User: The target is an ApaG domain from Verrucomicrobiae: MYMPNLTAPADRPHPFVYFITIRNGSSLTVTVRARKWVVRQGNGEVIVVEGDGVVGQFPRLEPGGEFSYNSCHTVSHSGEAGGAYFVDTDDGQRFSVRIPPFRLELPQWV

The starting binder is a nanobody, numbered sequentially along its chain: QVQLQESGGGLVAAGGSLRLSCAASGNLSGVISIGWYRQAPGKERELVASIFSGGITYYADSVKGRFTISRDNAKNTVYLAMASLKPEDTAVYYCAAMSYLLGPNGRSSGGVTYYWGQGTQVTVSS

A model of the two together, with the target as the first chain:
Amino acid sequence: MYMPNLTAPADRPHPFVYFITIRNGSSLTVTVRARKWVVRQGNGEVIVVEGDGVVGQFPRLEPGGEFSYNSCHTVSHSGEAGGAYFVDTDDGQRFSVRIPPFRLELPQWV
Amino acid sequence: QVQLQESGGGLVAAGGSLRLSCAASGNLSGVISIGWYRQAPGKERELVASIFSGGITYYADSVKGRFTISRDNAKNTVYLAMASLKPEDTAVYYCAAMSYLLGPNGRSSGGVTYYWGQGTQVTVSS
Repeated sequence: MYMPNLTAPADRPHPFVYFITIRNGSSLTVTVRARKWVVRQGNGEVIVVEGDGVVGQFPRLEPGGEFSYNSCHTVSHSGEAGGAYFVDTDDGQRFSVRIPPFRLELPQWV
Repeated sequence: QVQLQESGGGLVAAGGSLRLSCAASGNLSGVISIGWYRQAPGKERELVASIFSGGITYYADSVKGRFTISRDNAKNTVYLAMASLKPEDTAVYYCAAMSYLLGPNGRSSGGVTYYWGQGTQVTVSS
């Protein structure tokens, strides 16, 4: 969701707020260890946001479990957001969960 | 650095009301929103409500129409008014501030970081 009325950094003045539910549809208990977000802007600039956990937490999700949060990306141009979550299973396996890409569209007159 | 202090939790009968407070202090200049999460026993935290610096609010479907988030800018305090409480609302309620984060090179990262309070217990008896 584009929220033009939020205060934003001058070098990336267009805040997009998004609301995420991470749902464990597998038969294993998983822990979200990290995320990486990639925003490919129309001017060719790429923004990478990565770090441990989500919202400063490491959610542990039993089968059927969910974790909901909101976050914000700031951009300078319209673009496409995507990335991955990196999870561990209780038995020590590690894998990534792809975030399906979606558009961050500015109004034409911006 | 942002510090958050929750208060207002307690024990209440089903159908009752409570108001939680989140007092914010420290460097608030980069704070985008303050919101409430809750964590029931055996579950992970879930987002309940948020209020953004521009005044826009968000509510989870499970609390719409029953909970109201509001802000007193003079006191740097965010409130969660909870009405028509149900036993399912029993949880530790956490206040969280979302703030812009500078990247490794000193420029805006395009992303955010979070600050959390210590939590306040709400128990709704059946």

Where do they meet?

Model: The nanobody's CDR loops and framework cover the target's strand from Glu66 to Thr74, neighbouring Val17 and Phe19, and loops around Met3 to Arg12 and Val55 to Leu61. All structures and outcomes here are model predictions, so experiments might show something different.

User: What do I32V and V112F do together?

Model: Binder Ile32, in CDR1, touches target Leu6 and Cys72; CDR3's Val112 also meets Cys72. The candidate ranks lower. Phe112 reaches target Thr74, but binder Tyr100 and Gly110 lose hold of it. The ring may crowd that spot, though neither substitution is isolated.

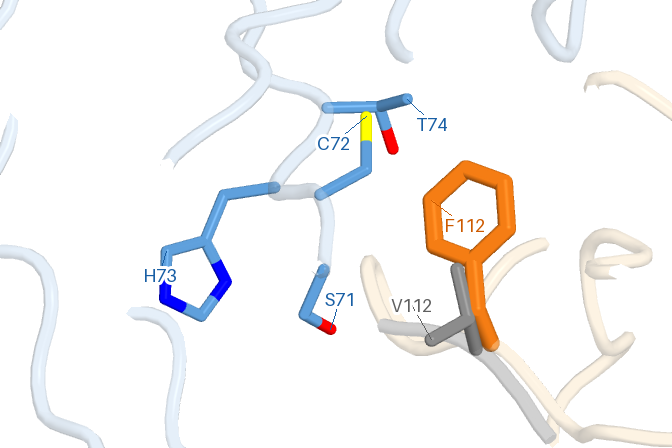
V112F beside target Ser71 to Thr74, with the old side chain gray, the new orange and target residues blue. Here and below, any dashes link polar atoms that lie close in one sampled model; the description keeps to bonds found in a majority of the models.

User: And S50Y?

Model: CDR2's Ser50 hydrogen-bonds to target Asn70. The ranking holds steady. Tyr50 rests against Asn70 instead, so packing may compensate for the bond.

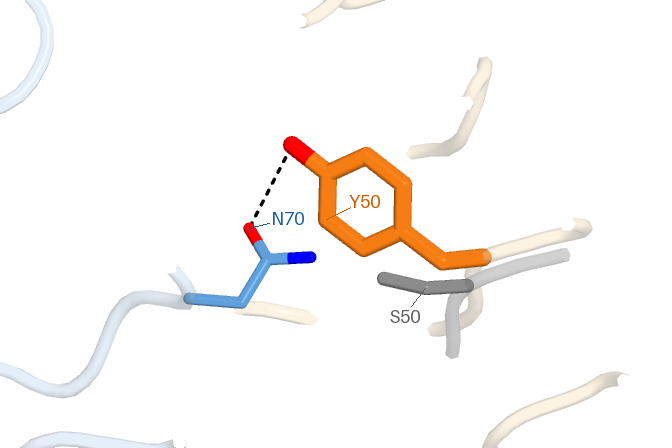
S50Y beside target Asn70.

User: What about I32V with L101P?

Model: Binder Ile32 contacts target Leu6 and Cys72, while CDR3's Leu101 has no lasting contact. This ranks about the same. Val32 keeps only Leu6, and Pro101 stays free. CDR3 loses backbone bonds to target Arg12 and Thr74, suggesting they are dispensable.

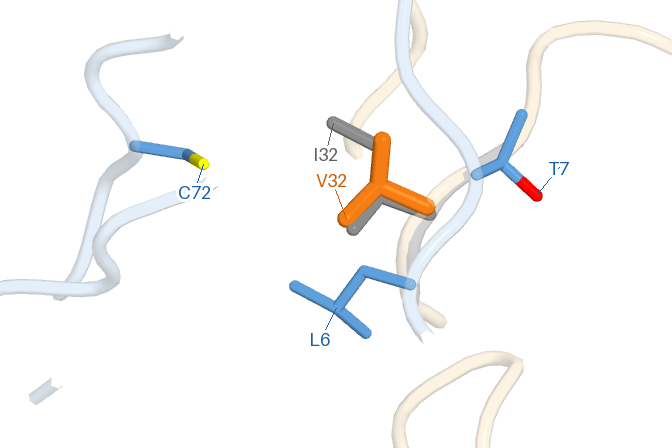
I32V near target Leu6, Thr7 and Cys72.

User: How do Y58F and V112A fare?

Model: CDR2's Tyr58 lies against target Phe19, and binder Val112 against target Cys72. The rank is essentially unchanged. Phe58 keeps its contact, so the hydroxyl seems unnecessary. Ala112 only grazes the target, perhaps offset by new hydrogen bonds to target Thr7 and Asp11.

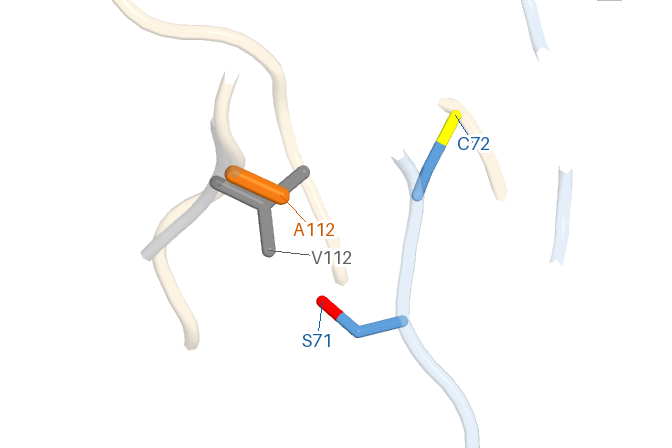
V112A near target Ser71 and Cys72.

User: Suppose I32R comes with I56G?

Model: Binder Ile32 sits on target Leu6 and Cys72, and CDR2's Ile56 on target Met3. The pair ranks lower. Arg32 bonds to target Thr7's backbone but leaves Cys72, and Gly56 scarcely reaches Met3. Lost hydrophobic packing at either position could be responsible.

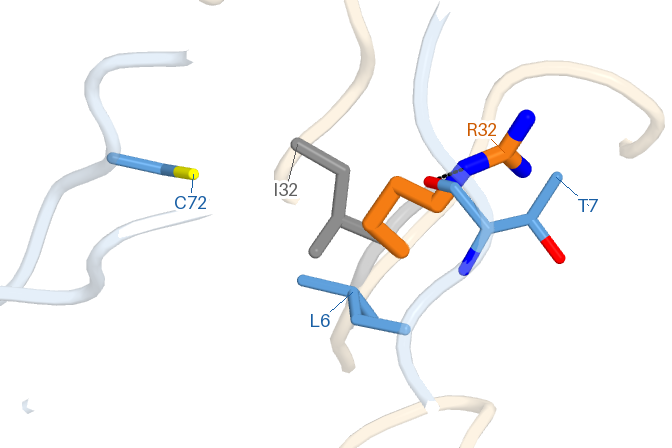
I32R near target Leu6, Thr7 and Cys72.

User: What does G54K do?

Model: CDR2's Gly54 only brushes target Asn5 and Leu6. The candidate ranks level with the best design so far. Lys54 leans on Asn5, an edge contact that apparently adds little.

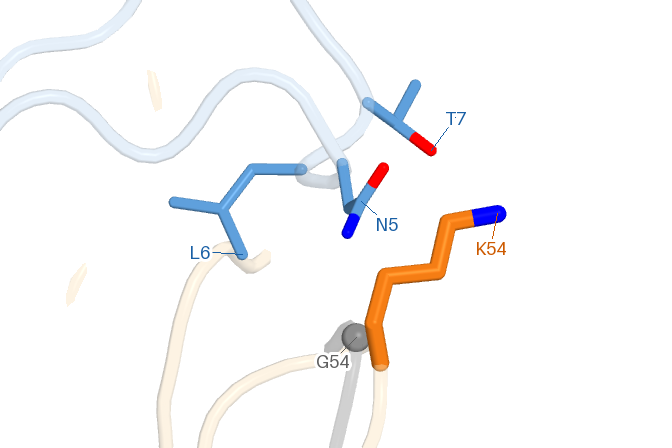
G54K near target Asn5, Leu6 and Thr7.

User: And S50E with Y58L?

Model: Binder Ser50 bonds to target Asn70, and binder Tyr58 meets target Phe19. This one ranks lower, and no reliable binding arrangement emerges. Since position 50 accepts tyrosine, charge seems likelier trouble than size, but Leu58 may contribute.

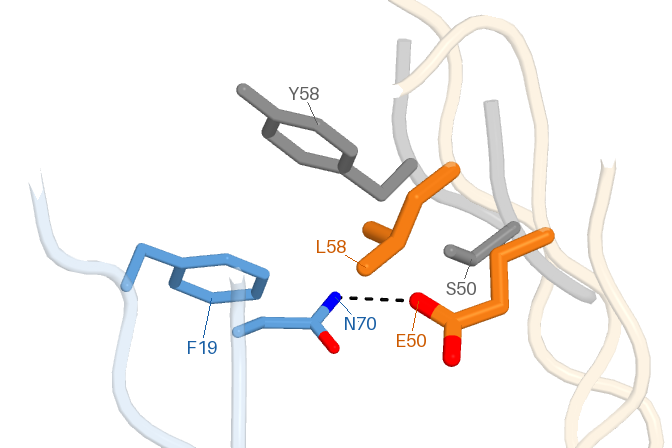
Y58L and S50E with target Phe19 and Asn70.

User: How about I32V plus S109K?

Model: Binder Ile32 touches target Leu6 and Cys72; in CDR3, Ser109's backbone bonds to target Arg12. The ranking hardly moves. Val32 and Lys109 merely skim the target, so neither original contact looks essential.

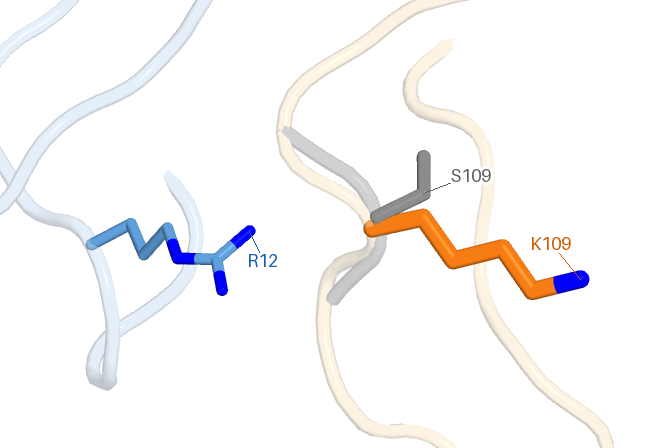
S109K near target Arg12.

User: What happens with Y114K?

Model: CDR3's Tyr114 rests on target Val55 and hydrogen-bonds to target Ser71 and the Asn70 backbone. The candidate ranks far lower. The complex can no longer be placed with confidence. A flexible, charged chain probably cannot replace a ring that both packs and bonds.

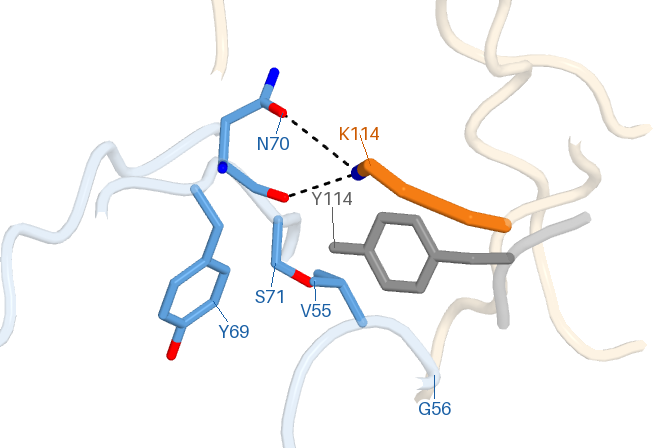
Y114K amid target Val55, Gly56, Tyr69, Asn70 and Ser71.

User: And Y58G with V112I?

Model: Binder Tyr58 and Val112 contact target Phe19 and Cys72, respectively. Together the substitutions leave the rank about even. Ile112 stays on Cys72, while Gly58 lets go, suggesting that position 58 needs no ring.

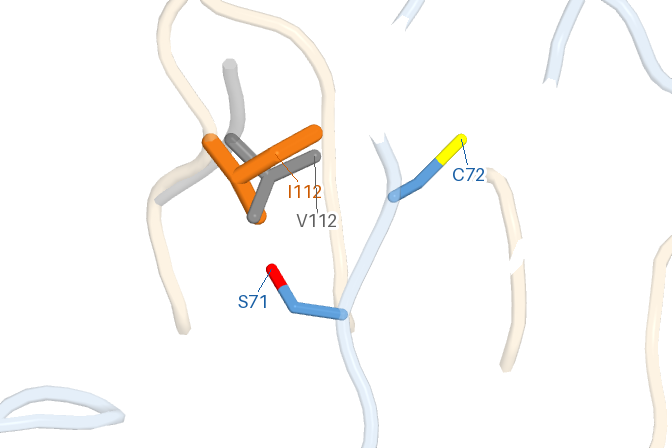
V112I near target Ser71 and Cys72.

User: What about Y100F and S108A?

Model: In CDR3, Tyr100 covers target Thr7, Ala8, Pro9 and Thr74 and bonds to Thr7's backbone. Binder Ser108 touches target Pro9 and Arg12, bonding to the latter through its backbone. The result ranks much the same. Phe100 loses the bond and Thr74, while Ala108 keeps its contacts. Binder Val31 and Ser53 now bond to Thr7, perhaps compensating.

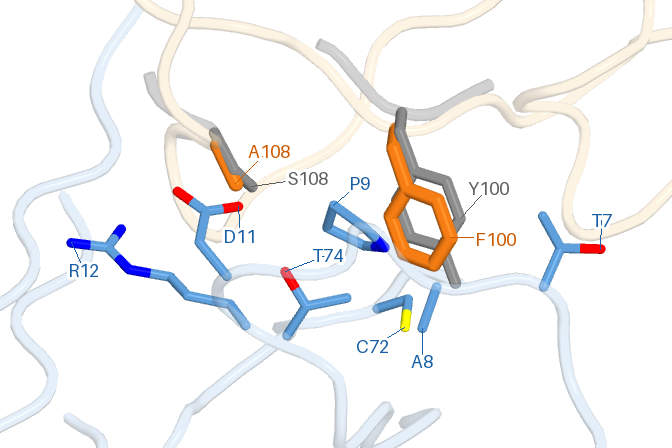
Y100F and S108A near target Thr7 to Pro9, Asp11, Arg12, Cys72 and Thr74.

User: Does Y58H change anything?

Model: Binder Tyr58 sits against target Phe19. The rank stays about where it is. His58 keeps that contact, consistent with a tolerant position.

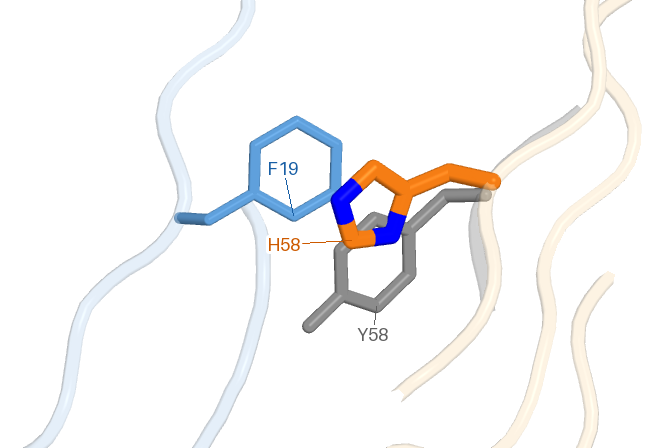
Y58H beside target Phe19.

User: How do S50K and F52I fare?

Model: Binder Ser50 bonds to target Asn70, and CDR2's Phe52 nestles among target Met3, Leu6, Val17 and Phe19. This candidate ranks far lower, without a dependable modelled fit. Burying a charge, removing the ring from that hydrophobic patch, or both could explain it.

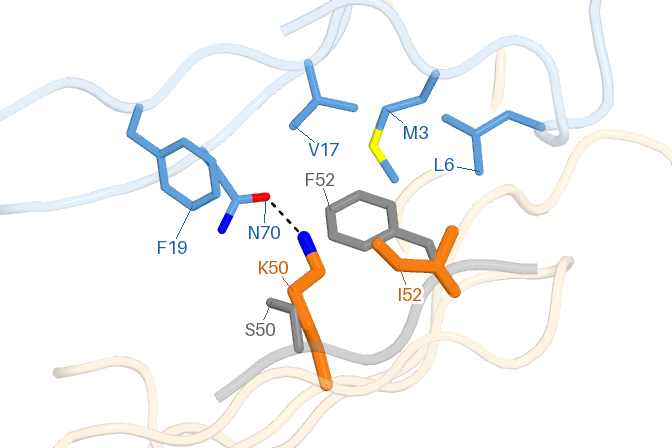
F52I and S50K with target Met3, Leu6, Val17, Phe19 and Asn70.

User: And R107G with V112L?

Model: CDR3's Arg107 grazes target Asp11 and Glu45, while binder Val112 meets target Cys72. The pair ranks higher and becomes the best design so far. Gly107 makes no stable contact, Leu112 stays on Cys72, and backbone bonds to target Arg12 and Thr74 disappear. The contacts don't explain the gain, and neither substitution can take sole credit.

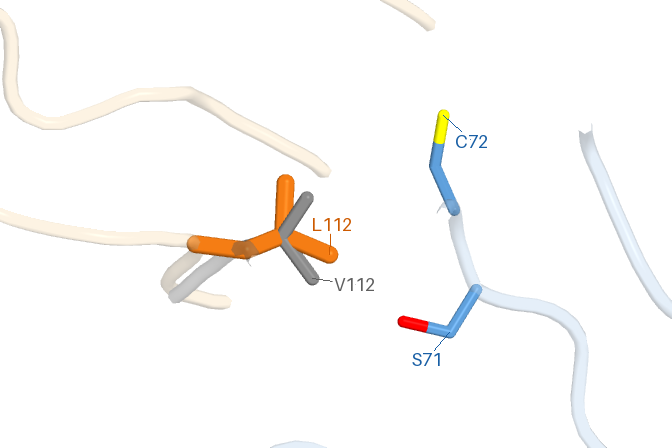
V112L near target Ser71 and Cys72.

User: What do G111V and Y114H do to that design?

Model: CDR3's Gly111 has no regular partner; binder Tyr114 touches target Val55 and bonds to the target's Asn70 backbone. They rank higher, and both carry forward. His114 keeps those interactions and packs against target Ser71, while Val111 stays free. A compact polar ring may fit better, or valine may stiffen the loop.

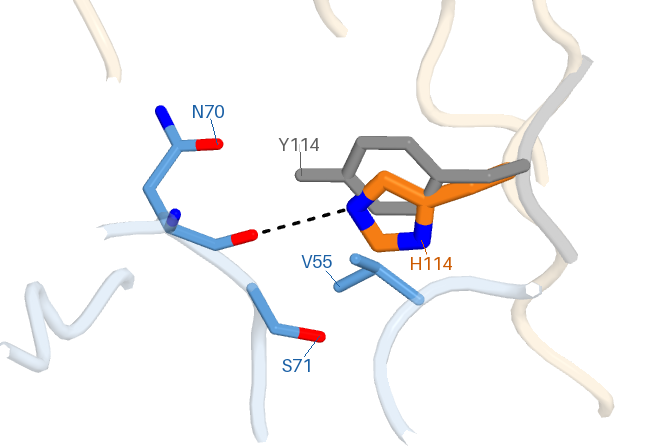
Y114H with target Val55, Asn70 and Ser71.

User: How about L102R and G106S?

Model: Neither Leu102 nor Gly106, both in CDR3, consistently touches the target. The candidate ranks lower than the best design so far. The replacements make no steady contact either, though binder Ser109 now meets target Pro9. Altered loop shape is a possible cause, but the contacts leave it open.

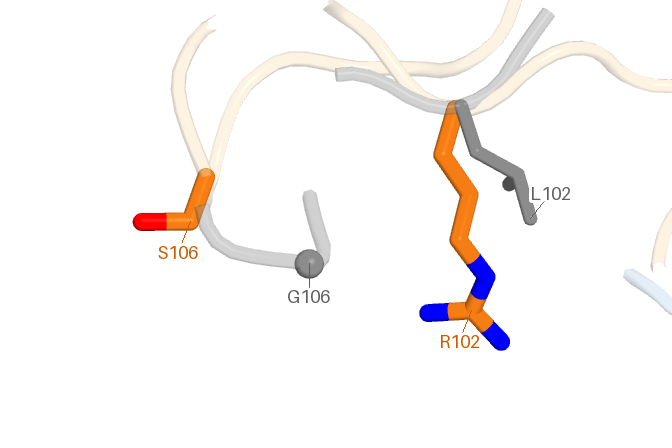
L102R and G106S, with no target residue close enough to draw.

User: And I56R with G106S?

Model: Binder Ile56 lies on target Met3, while binder Gly106 has no steady partner. This ranks far lower, leaving the docking uncertain. Arginine may suit the hydrophobic patch poorly, but G106S also appears in the previous candidate and could share the blame.

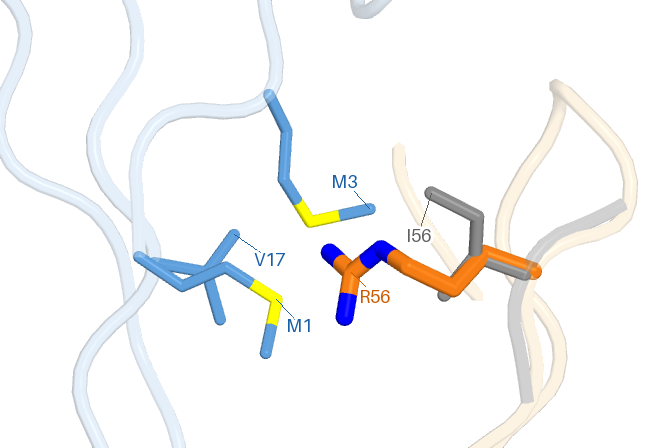
I56R laid onto the earlier design's pose, near target Met1, Met3 and Val17.

User: What does Y100W do?

Model: In the best design so far, binder Tyr100 touches target Pro9 and Thr74. The substitution ranks higher and is kept. Trp100 retains both contacts, adds target Thr7 and Ala8, and bonds to Thr7's backbone. The broader indole ring probably covers this loop better while supplying a hydrogen-bond donor.

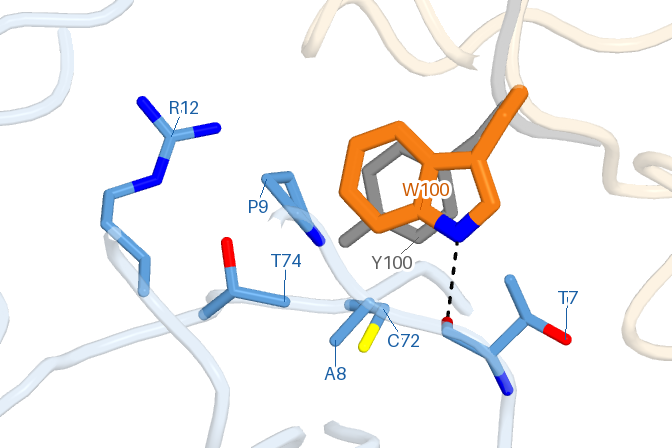
Y100W near target Thr7 to Pro9, Arg12, Cys72 and Thr74.

User: Which design is best overall?

Model: The one combining Y100W, R107G, G111V, V112L and Y114H, all in CDR3. It ranks far higher than the start, with a confidently predicted interface: QVQLQESGGGLVAAGGSLRLSCAASGNLSGVISIGWYRQAPGKERELVASIFSGGITYYADSVKGRFTISRDNAKNTVYLAMASLKPEDTAVYYCAAMSWLLGPNGGSSGVLTHYWGQGTQVTVSS

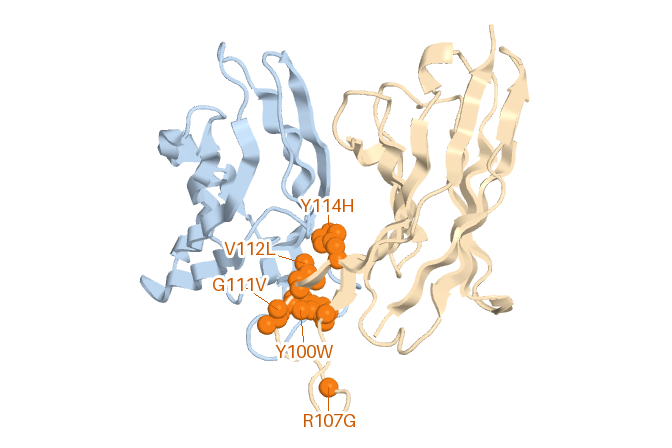
The final complex, with the target pale blue, the binder pale orange and the changed side chains as orange spheres.

User: So what does this target want from a binder?

Model: The predictions favor rings that both pack and hydrogen-bond: tryptophan at binder position 100, against target Thr7 to Pro9, and histidine or tyrosine at 114, by target Val55 and Asn70. Position 112 suits an aliphatic side chain, such as leucine, against target Cys72. Gly107 and Val111 belong to the favored design, though their own effects are unknown.

Binder Phe52 and Ile56 seem worth keeping on the hydrophobic patch around target Met3, with a neutral residue at 50 facing target Asn70. The binder's framework also contributes, although it is never varied: Tyr37, Glu44, Arg45 and Leu47 line the target's Phe67 to Asn70 strand, and Trp116 meets target Val55 and Gln57. Binder positions 54, 58, 108 and 109 look tolerant.

The clearest thing to avoid is lysine at binder position 114. Charges at 32, 50, 56 and 102, Ile52, Gly56, Ser106 and Phe112 are also suspect, though each appears only in paired substitutions.